# Shaping a minibinder against the chaperone Skp

Skp is a bacterial molecular chaperone that shelters unfolded outer membrane proteins. The target here was an Skp sequence from Ectothiorhodospiraceae. The site lay along its helices, where phenylalanines and aliphatic side chains sit among charged and polar residues.

Target sequence: MNVRVIIAGLLMLATSGTSAQMDTDMTIGYVNPGRVSDEAPQADAARQRLQEEFAPRDEEIVALQESLRALEDRLASERMSLDSEAEQALRRRIVNQRRQIQRQQEIFREDFNLRRNESLGDLQRRILRVVERFAEEQGYDLVVSDGVVFASDAVNITDRIIERLERQYEQRNDDDDE

Starting minibinder, 72 residues: SEEKKELKEIIEEADSQDLTQEEYAEVIQEFEDVLKKHNAPISAYVKAATEPFPPKTAYLFAKRRYQKKINS

Here is the predicted structure of the unmutated complex.
Amino acid sequence: MNVRVIIAGLLMLATSGTSAQMDTDMTIGYVNPGRVSDEAPQADAARQRLQEEFAPRDEEIVALQESLRALEDRLASERMSLDSEAEQALRRRIVNQRRQIQRQQEIFREDFNLRRNESLGDLQRRILRVVERFAEEQGYDLVVSDGVVFASDAVNITDRIIERLERQYEQRNDDDDE
Amino acid sequence: SEEKKELKEIIEEADSQDLTQEEYAEVIQEFEDVLKKHNAPISAYVKAATEPFPPKTAYLFAKRRYQKKINS
């Protein structure tokens, strides 16, 4: 605390001269979010579950389109044999079916986009939890993912995050298999 | 069939390159055009491709949906 201590400390610190620098050093990590989304099995699983969730409605809309095609084929093949009332009724059914298909496609689009955004949010939260735990365990002070022009291999932890996500996914699959 | 051949060609061309999001949107339009040309049912995944859903992801969904048809 006196000048004497500082002078002695400077001589000792001169030989290990980076002690003050090491007190201010930060350990920074970089995660490439695009690579995590492309390579993490949880992302593929989330996309597959979302597609399976909507598969029955996709199949129903396709069936409505097949039914519409059958009505249109009937009109084209039977028009000369149908009386005026029967022809008008068939044309009304075709119009109504087209409107039904359009309505169902709109509902599908809205629900699919909502569920997709929820699924992406859930995936992002899972990834952030894995990154946070990894950073705490490995002693990272800051992890960045956006606005990074360059990250050396020394700070780039993307592969290690993907590996952690892969192990977590394999453990879950082992439980599902029994 | 000509429908299966055209869909397969679209998938093979798209998978052979690294495409931008705008180019994936064009691929989705090609799917719809082929299906319309053949008066085939159009999957709701093709119709759901919008700005909030990245076109590459929409392409991957459409590809999975139509791959069984192409392989049959």
């Amino acid at each position: 605390m006196n000048v004497r201590v500082i002078i002695a400390g400077l001589l000792m610190l001169a030989t290990s001269g980076t002690s003050a620098q090491m007190d201010t050093d930060m350990t920074i990590g970089y995660v490439n979010p695009g690579r995590v989304s492309d390579e993490a099995p949880q992302a593929d699983a989330a996309r597959q579950r979302l597609q399976e969730e909507f598969a029955p409605r996709d199949e129903e809309i396709v069936a409505l389109q097949e039914s519409l095609r059958a009505l249109e084929d009937r009109l084209a093949s039977e028009r000369m044999s149908l009386d005026s009332e029967a022809e008008q009724a068939l044309r009304r059914r075709i119009v109504n079916q087209r409107r039904q298909i359009q309505r169902q496609q709109e509902i599908f689009r809205e629900d699919f986009n909502l569920r997709r955004n929820e699924s992406l949010g859930d995936l992002q939260r899972r990834i952030l939890r894995v990154v946070e735990r990894f950073a705490e365990e490995q002693g990272y002070d800051l992890v960045v993912s956006d606005g990074v022009v360059f990250a050396s291999d020394a700070v780039n932890i993307t592969d290690r995050i993907i590996e952690r996500l892969e192990r977590q996914y394999e453990q879950r699959n082992d439980d599902d298999d029994e | 069939s000509e429908e299966k051949k055209e869909l397969k060609e679209i998938i093979e061309e798209a998978d052979s390159q690294d495409l931008t999001q705008e180019e994936y949107a064009e691929v989705i339009q090609e799917f719809e055009d082929v299906l319309k040309k053949h008066n085939a049912p159009i999957s709701a995944y093709v119709k759901a491709a919008t700005e909030p859903f990245p076109p590459k992801t929409a392409y991957l969904f459409a590809k999975r949906r139509y791959q069984k048809k192409i392989n049959s």

All structures and binding effects described here were predicted by computation, not measured in a laboratory. Each trial mutated the working design, meaning the best variant up to that point, and was compared with it.

## Helices 3 and 4 and the loop before them

Trial 1 made K47I+F61N. On binder helix 3, K47 had rested against target Q105. On helix 4, F61 had packed against target R47, L50, Q51 and F112, with a backbone hydrogen bond to Q51. The variant's predicted affinity was lower than that of the starting design. It could not be placed on the target with confidence, so its contacts were unknown. Trading a well-surrounded ring for a small polar group was a plausible cause, although the two mutations were not separated.

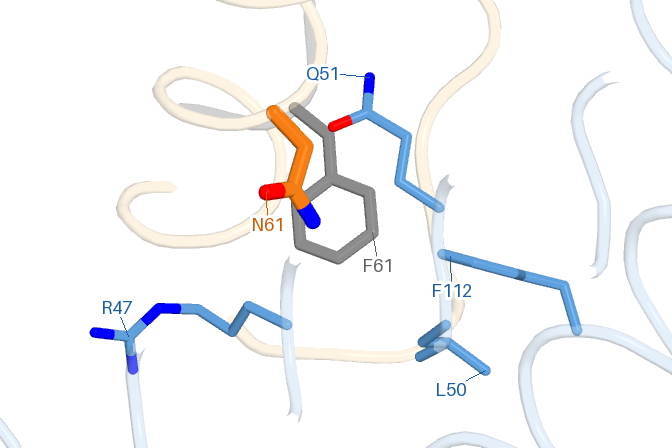
F61N, with the variant laid onto the earlier design's pose, showing the old side chain in gray, the new in orange, and target R47, L50, Q51 and F112 in blue. Throughout, dashed lines are the polar contacts of just the one model drawn; the text follows the consensus of the predictions, so the two can differ.

Trial 2 made Y45R on helix 3. The tyrosine had lain against target Q51, F54, D58, F108 and F112 and hydrogen-bonded to the backbone of Q51 and A55. The computed verdict was weakened binding. No reliable pose emerged, but a charged side chain probably suited this phenylalanine-lined patch poorly.

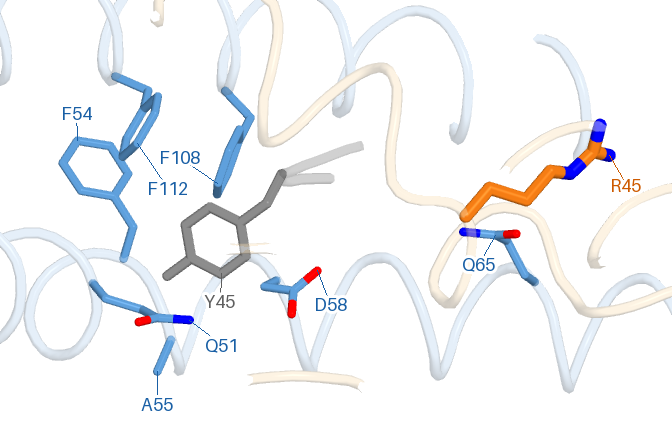
Y45R, with the variant laid onto the earlier design's pose, among target residues including Q51, F54, D58, F108 and F112.

Trial 3 made I42L in the loop before helix 3, where the isoleucine's backbone had hydrogen-bonded to target Q65. Relative to the working design, the mutation weakened the modelled association, and the binder's placement became uncertain. The contacts did not explain this, since leucine offers the same backbone groups. The starting sequence remained the working design.

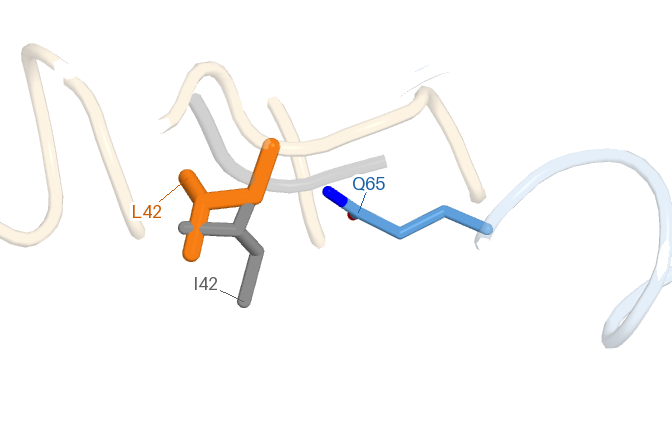
I42L beside target Q65.

## Around target D58

Trial 4 made R65H on helix 4, replacing an arginine that had formed a salt bridge with target D58. Predicted affinity was far higher than that of the working design, and R65H was carried forward.

The histidine only grazed target Q51 and D58, but contacts shifted elsewhere. Binder A44 reached target I61, binder A48 reached target F112, and the backbone of binder Y45 hydrogen-bonded to target D58. Meanwhile, Y45 lost its bond to the target Q51 backbone, and binder P41 left target V62 and E66. Removing the long arginine may have let helix 3 settle more favorably. A salt bridge carries a cost in shedding water, so it is not always worth keeping.

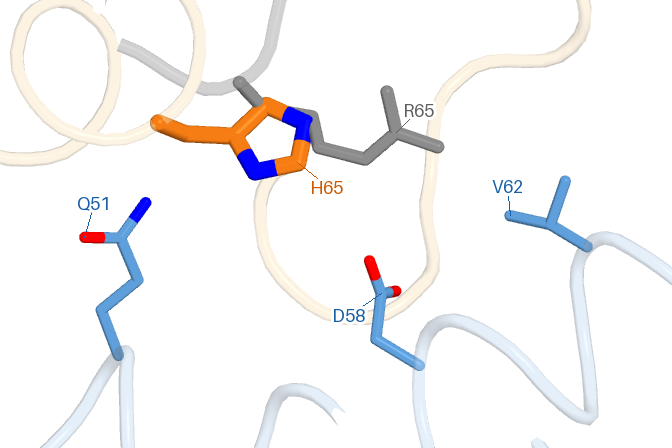
R65H with target Q51, D58 and V62.

Trial 5 made Y45S. The tyrosine now packed against target Q51, D58, F108 and F112 while its backbone bonded to D58. The prediction was greatly weakened binding, with no dependable pose. Serine is small and polar and probably left the hydrophobic patch unfilled. Together with the arginine result, this suggested a need for nonpolar bulk here.

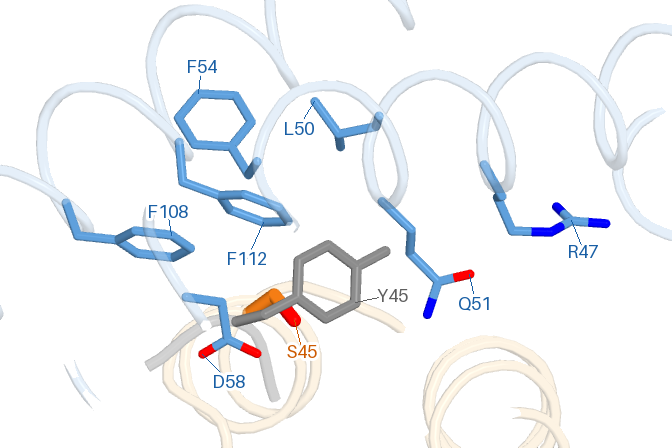
Y45S among target residues including Q51, F54, D58, F108 and F112.

## The edge near target D38

Trial 6 made T57Y on helix 4, where the threonine had hydrogen-bonded to target D38. Relative to the working design, it weakened the predicted association. The tyrosine merely brushed target D38, R116 and L120, although the backbones of binder A48 and A49 gained hydrogen bonds to target R116. A short side chain with a well-placed hydroxyl apparently served better than a large, loosely seated ring.

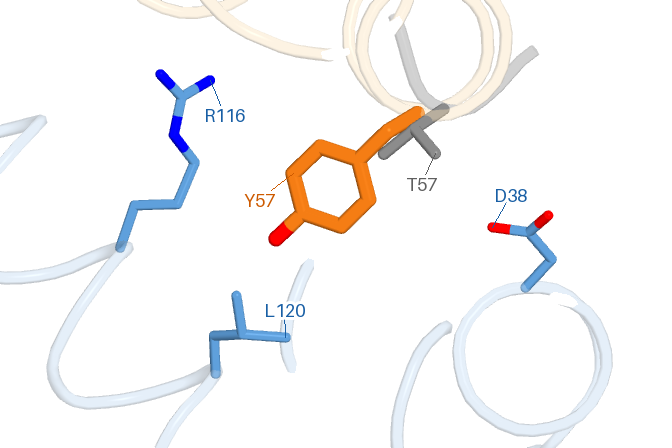
T57Y with target D38, R116 and L120.

Trial 7 made F53M+L60A. Binder F53, in the loop between helices 3 and 4, had leaned on target R116, and L60 on helix 4 had touched target D38 and R47. The variant's computed affinity was lower. Methionine kept the R116 contact, alanine reached only R47, and binder K56 lost a salt bridge with target E39. Reduced packing along this edge may have been responsible, but the missing aromatic ring could also have mattered.

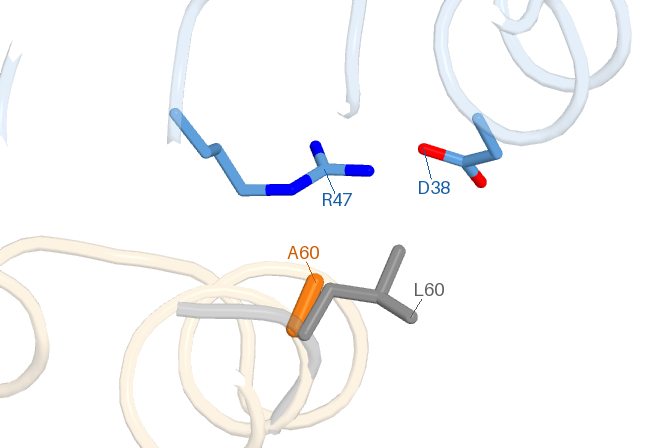
L60A with target D38 and R47.

Trial 8 made K47E+K56R. Binder K47 had been in faint contact with target Q105, while K56 on helix 4 had lain against target D38 and paired with E39. Binding was predicted to weaken. The glutamate stayed marginal, the arginine moved the salt bridge to target D38, and binder A48 lost contact with target R109. These small changes did not reveal which mutation did the harm. The working design still carried only R65H.

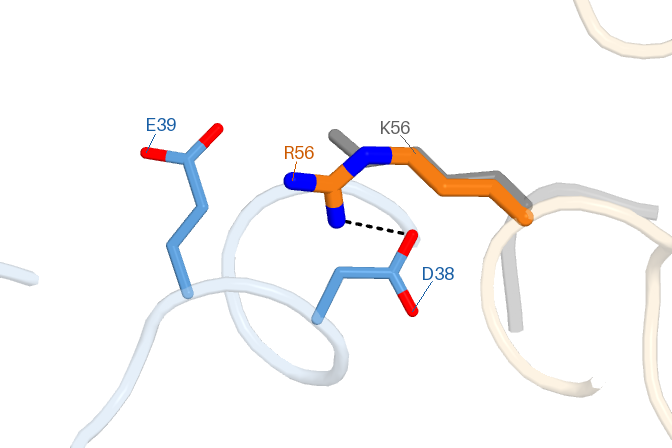
K56R with target D38 and E39.

## The ends of helix 3

Trial 9 made A44P+P52M. At the start of the helix, binder A44 had touched target I61 and F108 and made a backbone hydrogen bond to D58. At the far end, binder P52 had scarcely reached target R116. Relative to the working design, the pair strengthened the modelled association, and both mutations were kept.

The new methionine spread across target R109, F112, N113 and R116, with a backbone hydrogen bond to R116. The new proline kept alanine's packing but, having no amide hydrogen, gave up the bond to D58. Binder P41 and F53 gained contacts with target E66 and F112, respectively, while binder A48 and A49 lost some packing. Methionine's flexible, nonpolar reach was one likely benefit, and proline often fits the first turn of a helix well, but neither was tested alone.

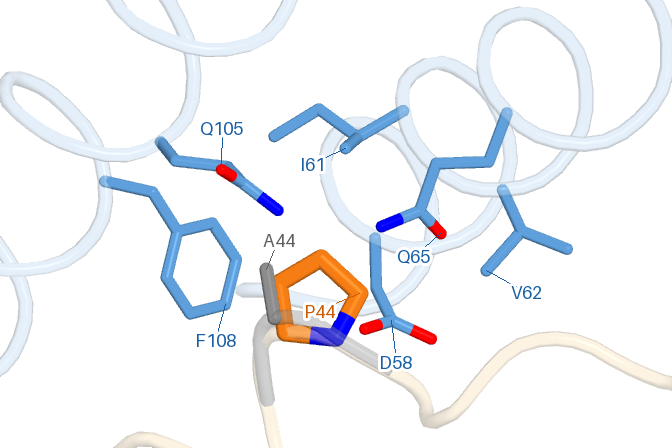
A44P among target residues including D58, I61 and F108.

## The face of helix 4 and the entry to helix 3

Trial 10 made K56I+F61N. Binder K56 had contacted target D38 and paired with E39, and binder F61 had packed against target R47 and L50. Predicted affinity was lower than that of the working design. The isoleucine found no lasting contact, and the asparagine only skimmed target R47 and Q51. Binder T57 gained a contact with target R47, but binder F53, L60 and R64 lost interactions. F61N had now appeared in two weaker variants, which cast suspicion on it without isolating its effect.

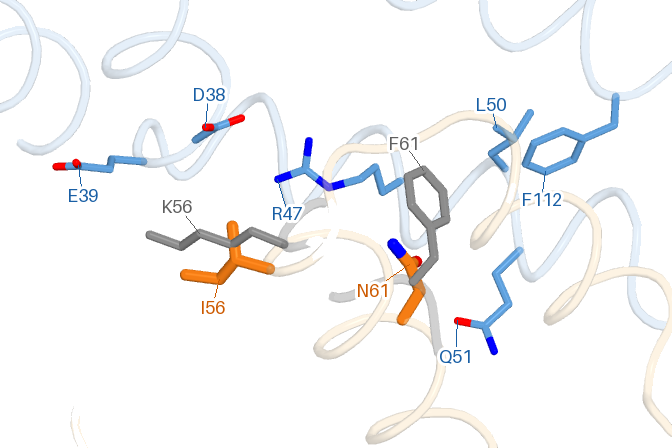
K56I+F61N with target D38, E39, R47, L50, Q51 and F112.

Trial 11 made S43P+L60V. Binder S43, just before helix 3, had hydrogen-bonded to target D58, and binder L60 had rested on target D38 and R47. The computed verdict was much weaker binding. Proline made only glancing contact with target D58 and V62, and valine had no consistent partner. Packing by binder P41, F53 and K56 also thinned, despite new polar contacts from binder F61 and K68. Losing the hydroxyl that met the D58 carboxylate was a likely cost, though the shorter side chain at position 60 may have shared the blame.

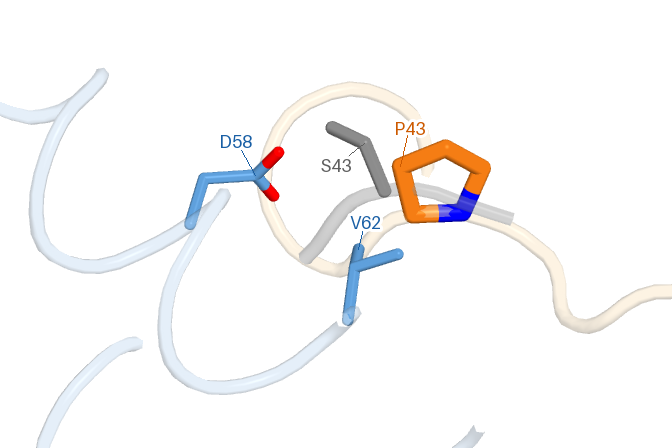
S43P with target D58 and V62.

Trial 12 made F61Y, adding a hydroxyl to the ring that lay against target R47 and L50. Relative to the working design, this left the predicted association about the same, and phenylalanine was retained. Tyrosine touched the same residues, suggesting that the ring did the work and the hydroxyl was simply tolerated.

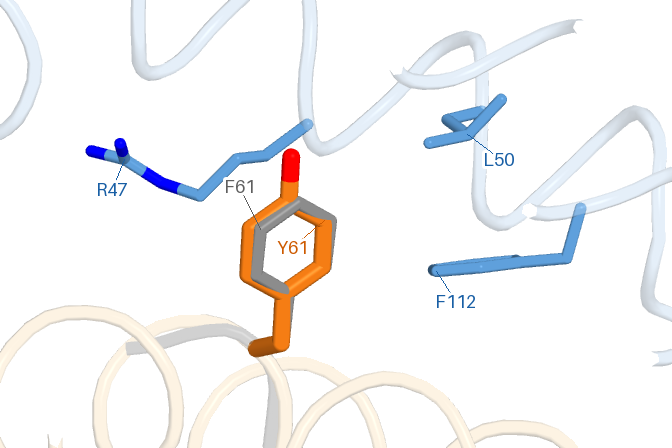
F61Y with target R47, L50 and F112.

## Helix 3 and the target's aromatic patch

Trial 13 made P44I+M52R. Binder P44 had sat against target I61 and F108, and binder M52 across target R109, F112, N113 and R116. The variant's modelled affinity was far lower.

Isoleucine added contacts with target Q105 and R109, while arginine lost R109 but hydrogen-bonded to target N113. Binder Y45 reached target F54, yet K56, L60 and R64 on helix 4 all lost interactions. Extra bulk at position 44 may have shifted the binder, or a positive charge near target R109 and R116 may have been repelled. Either way, new local contacts did not ensure a better interface.

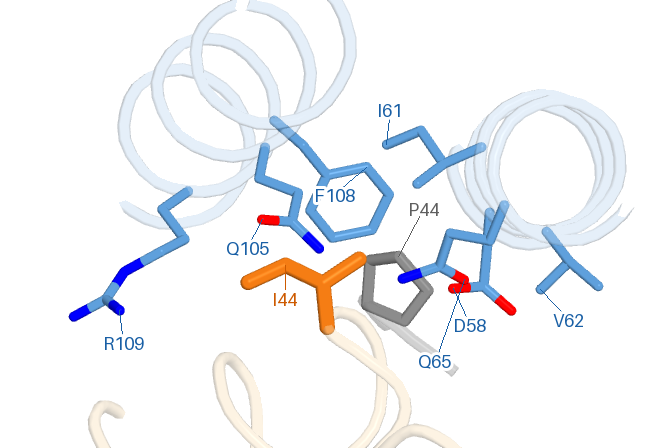
P44I among target residues including I61, Q105, F108 and R109.

Trial 14 made Y45I. The tyrosine had still been packed against target Q51, D58, F108 and F112, with its backbone bonded to D58. Binding was predicted to improve, and Y45I joined the working design.

Isoleucine kept the backbone bond and exchanged target F112 for F54. Binder P44 gained packing on target D58, and binder F61 gained packing and a backbone hydrogen bond with target Q51, while binder L60 and R64 lost contacts. Read alongside arginine and serine, this suggested that position 45 needed hydrophobic bulk but no ring. A more compact nonpolar group may have let its neighbors seat better.

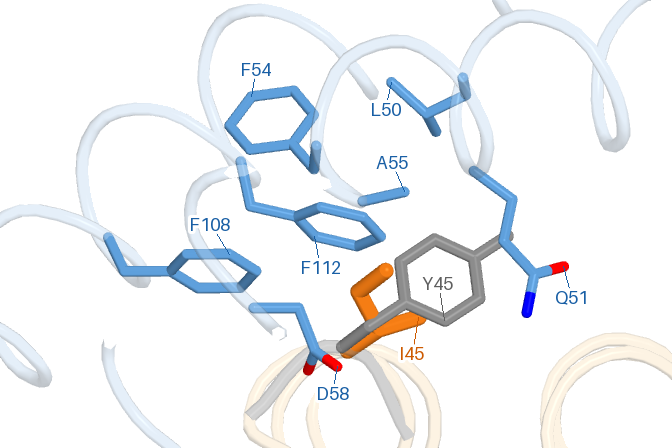
Y45I among target residues including Q51, F54, D58, F108 and F112.

## The turn into helix 4

Trial 15 made F53V in the connecting loop, where the phenylalanine had covered target F112, R116 and L120. Relative to the working design, it weakened the computed association. Valine reached only target R116, and neighboring binder M52 lost both its packing and its backbone bond there, although binder L60 regained target R47. The broad ring probably bridged this surface and helped hold the methionine in place.

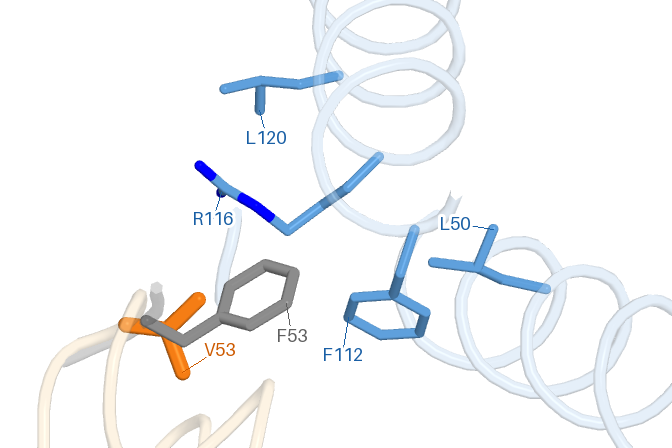
F53V with target L50, F112, R116 and L120.

Trial 16 made K56G, removing a lysine that by then lay against target D38 and formed a salt bridge with it. Predicted affinity was about the same, and the lysine stayed. Glycine made no persistent contact, while binder K68 gained a salt bridge with target E59. The original pairing either contributed little or was offset by the new one. This also hinted that F61N had been the costlier half of trial 10.

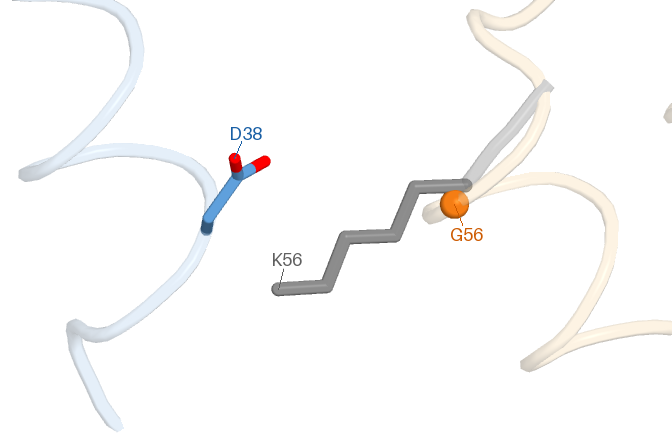
K56G beside target D38.

## The whole interface

The best design was the one from trial 14, carrying A44P+Y45I+P52M+R65H. It was predicted to bind far better than the start, and its interface was modelled with confidence.

Final sequence: SEEKKELKEIIEEADSQDLTQEEYAEVIQEFEDVLKKHNAPISPIVKAATEMFPPKTAYLFAKRHYQKKINS

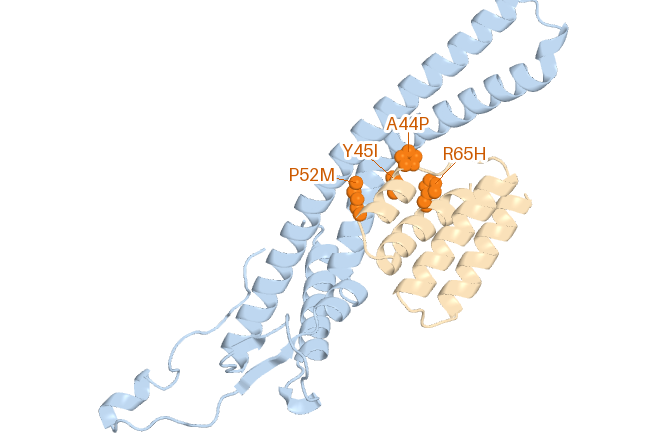
The final complex, with the target in pale blue, the binder in pale orange, and the side chains of A44P+Y45I+P52M+R65H as orange spheres.

The predictions favored a largely hydrophobic binder face carried by positions 45, 52, 53 and 61. Position 45 did best with isoleucine against target F54 and F108. Aromatic rings suited position 53, over target F112, R116 and L120, and position 61, where phenylalanine or tyrosine lay against target R47 and L50. Proline at 44 and methionine at 52 were favored as a pair. Target D58 was best met by hydrogen bonds from binder S43 and the backbone of residue 45, with histidine preferred to arginine at 65.

The predictions argued against arginine or serine at binder position 45, valine at 53, tyrosine at 57 and leucine at 42. With less certainty, because they came in pairs, they also disfavored asparagine at 61, proline at 43, shorter side chains at 60, and the combinations P44I+M52R and K47E+K56R. Overall, they favored well-fitted nonpolar packing and hydrogen bonds to target D58 over preserving every salt bridge.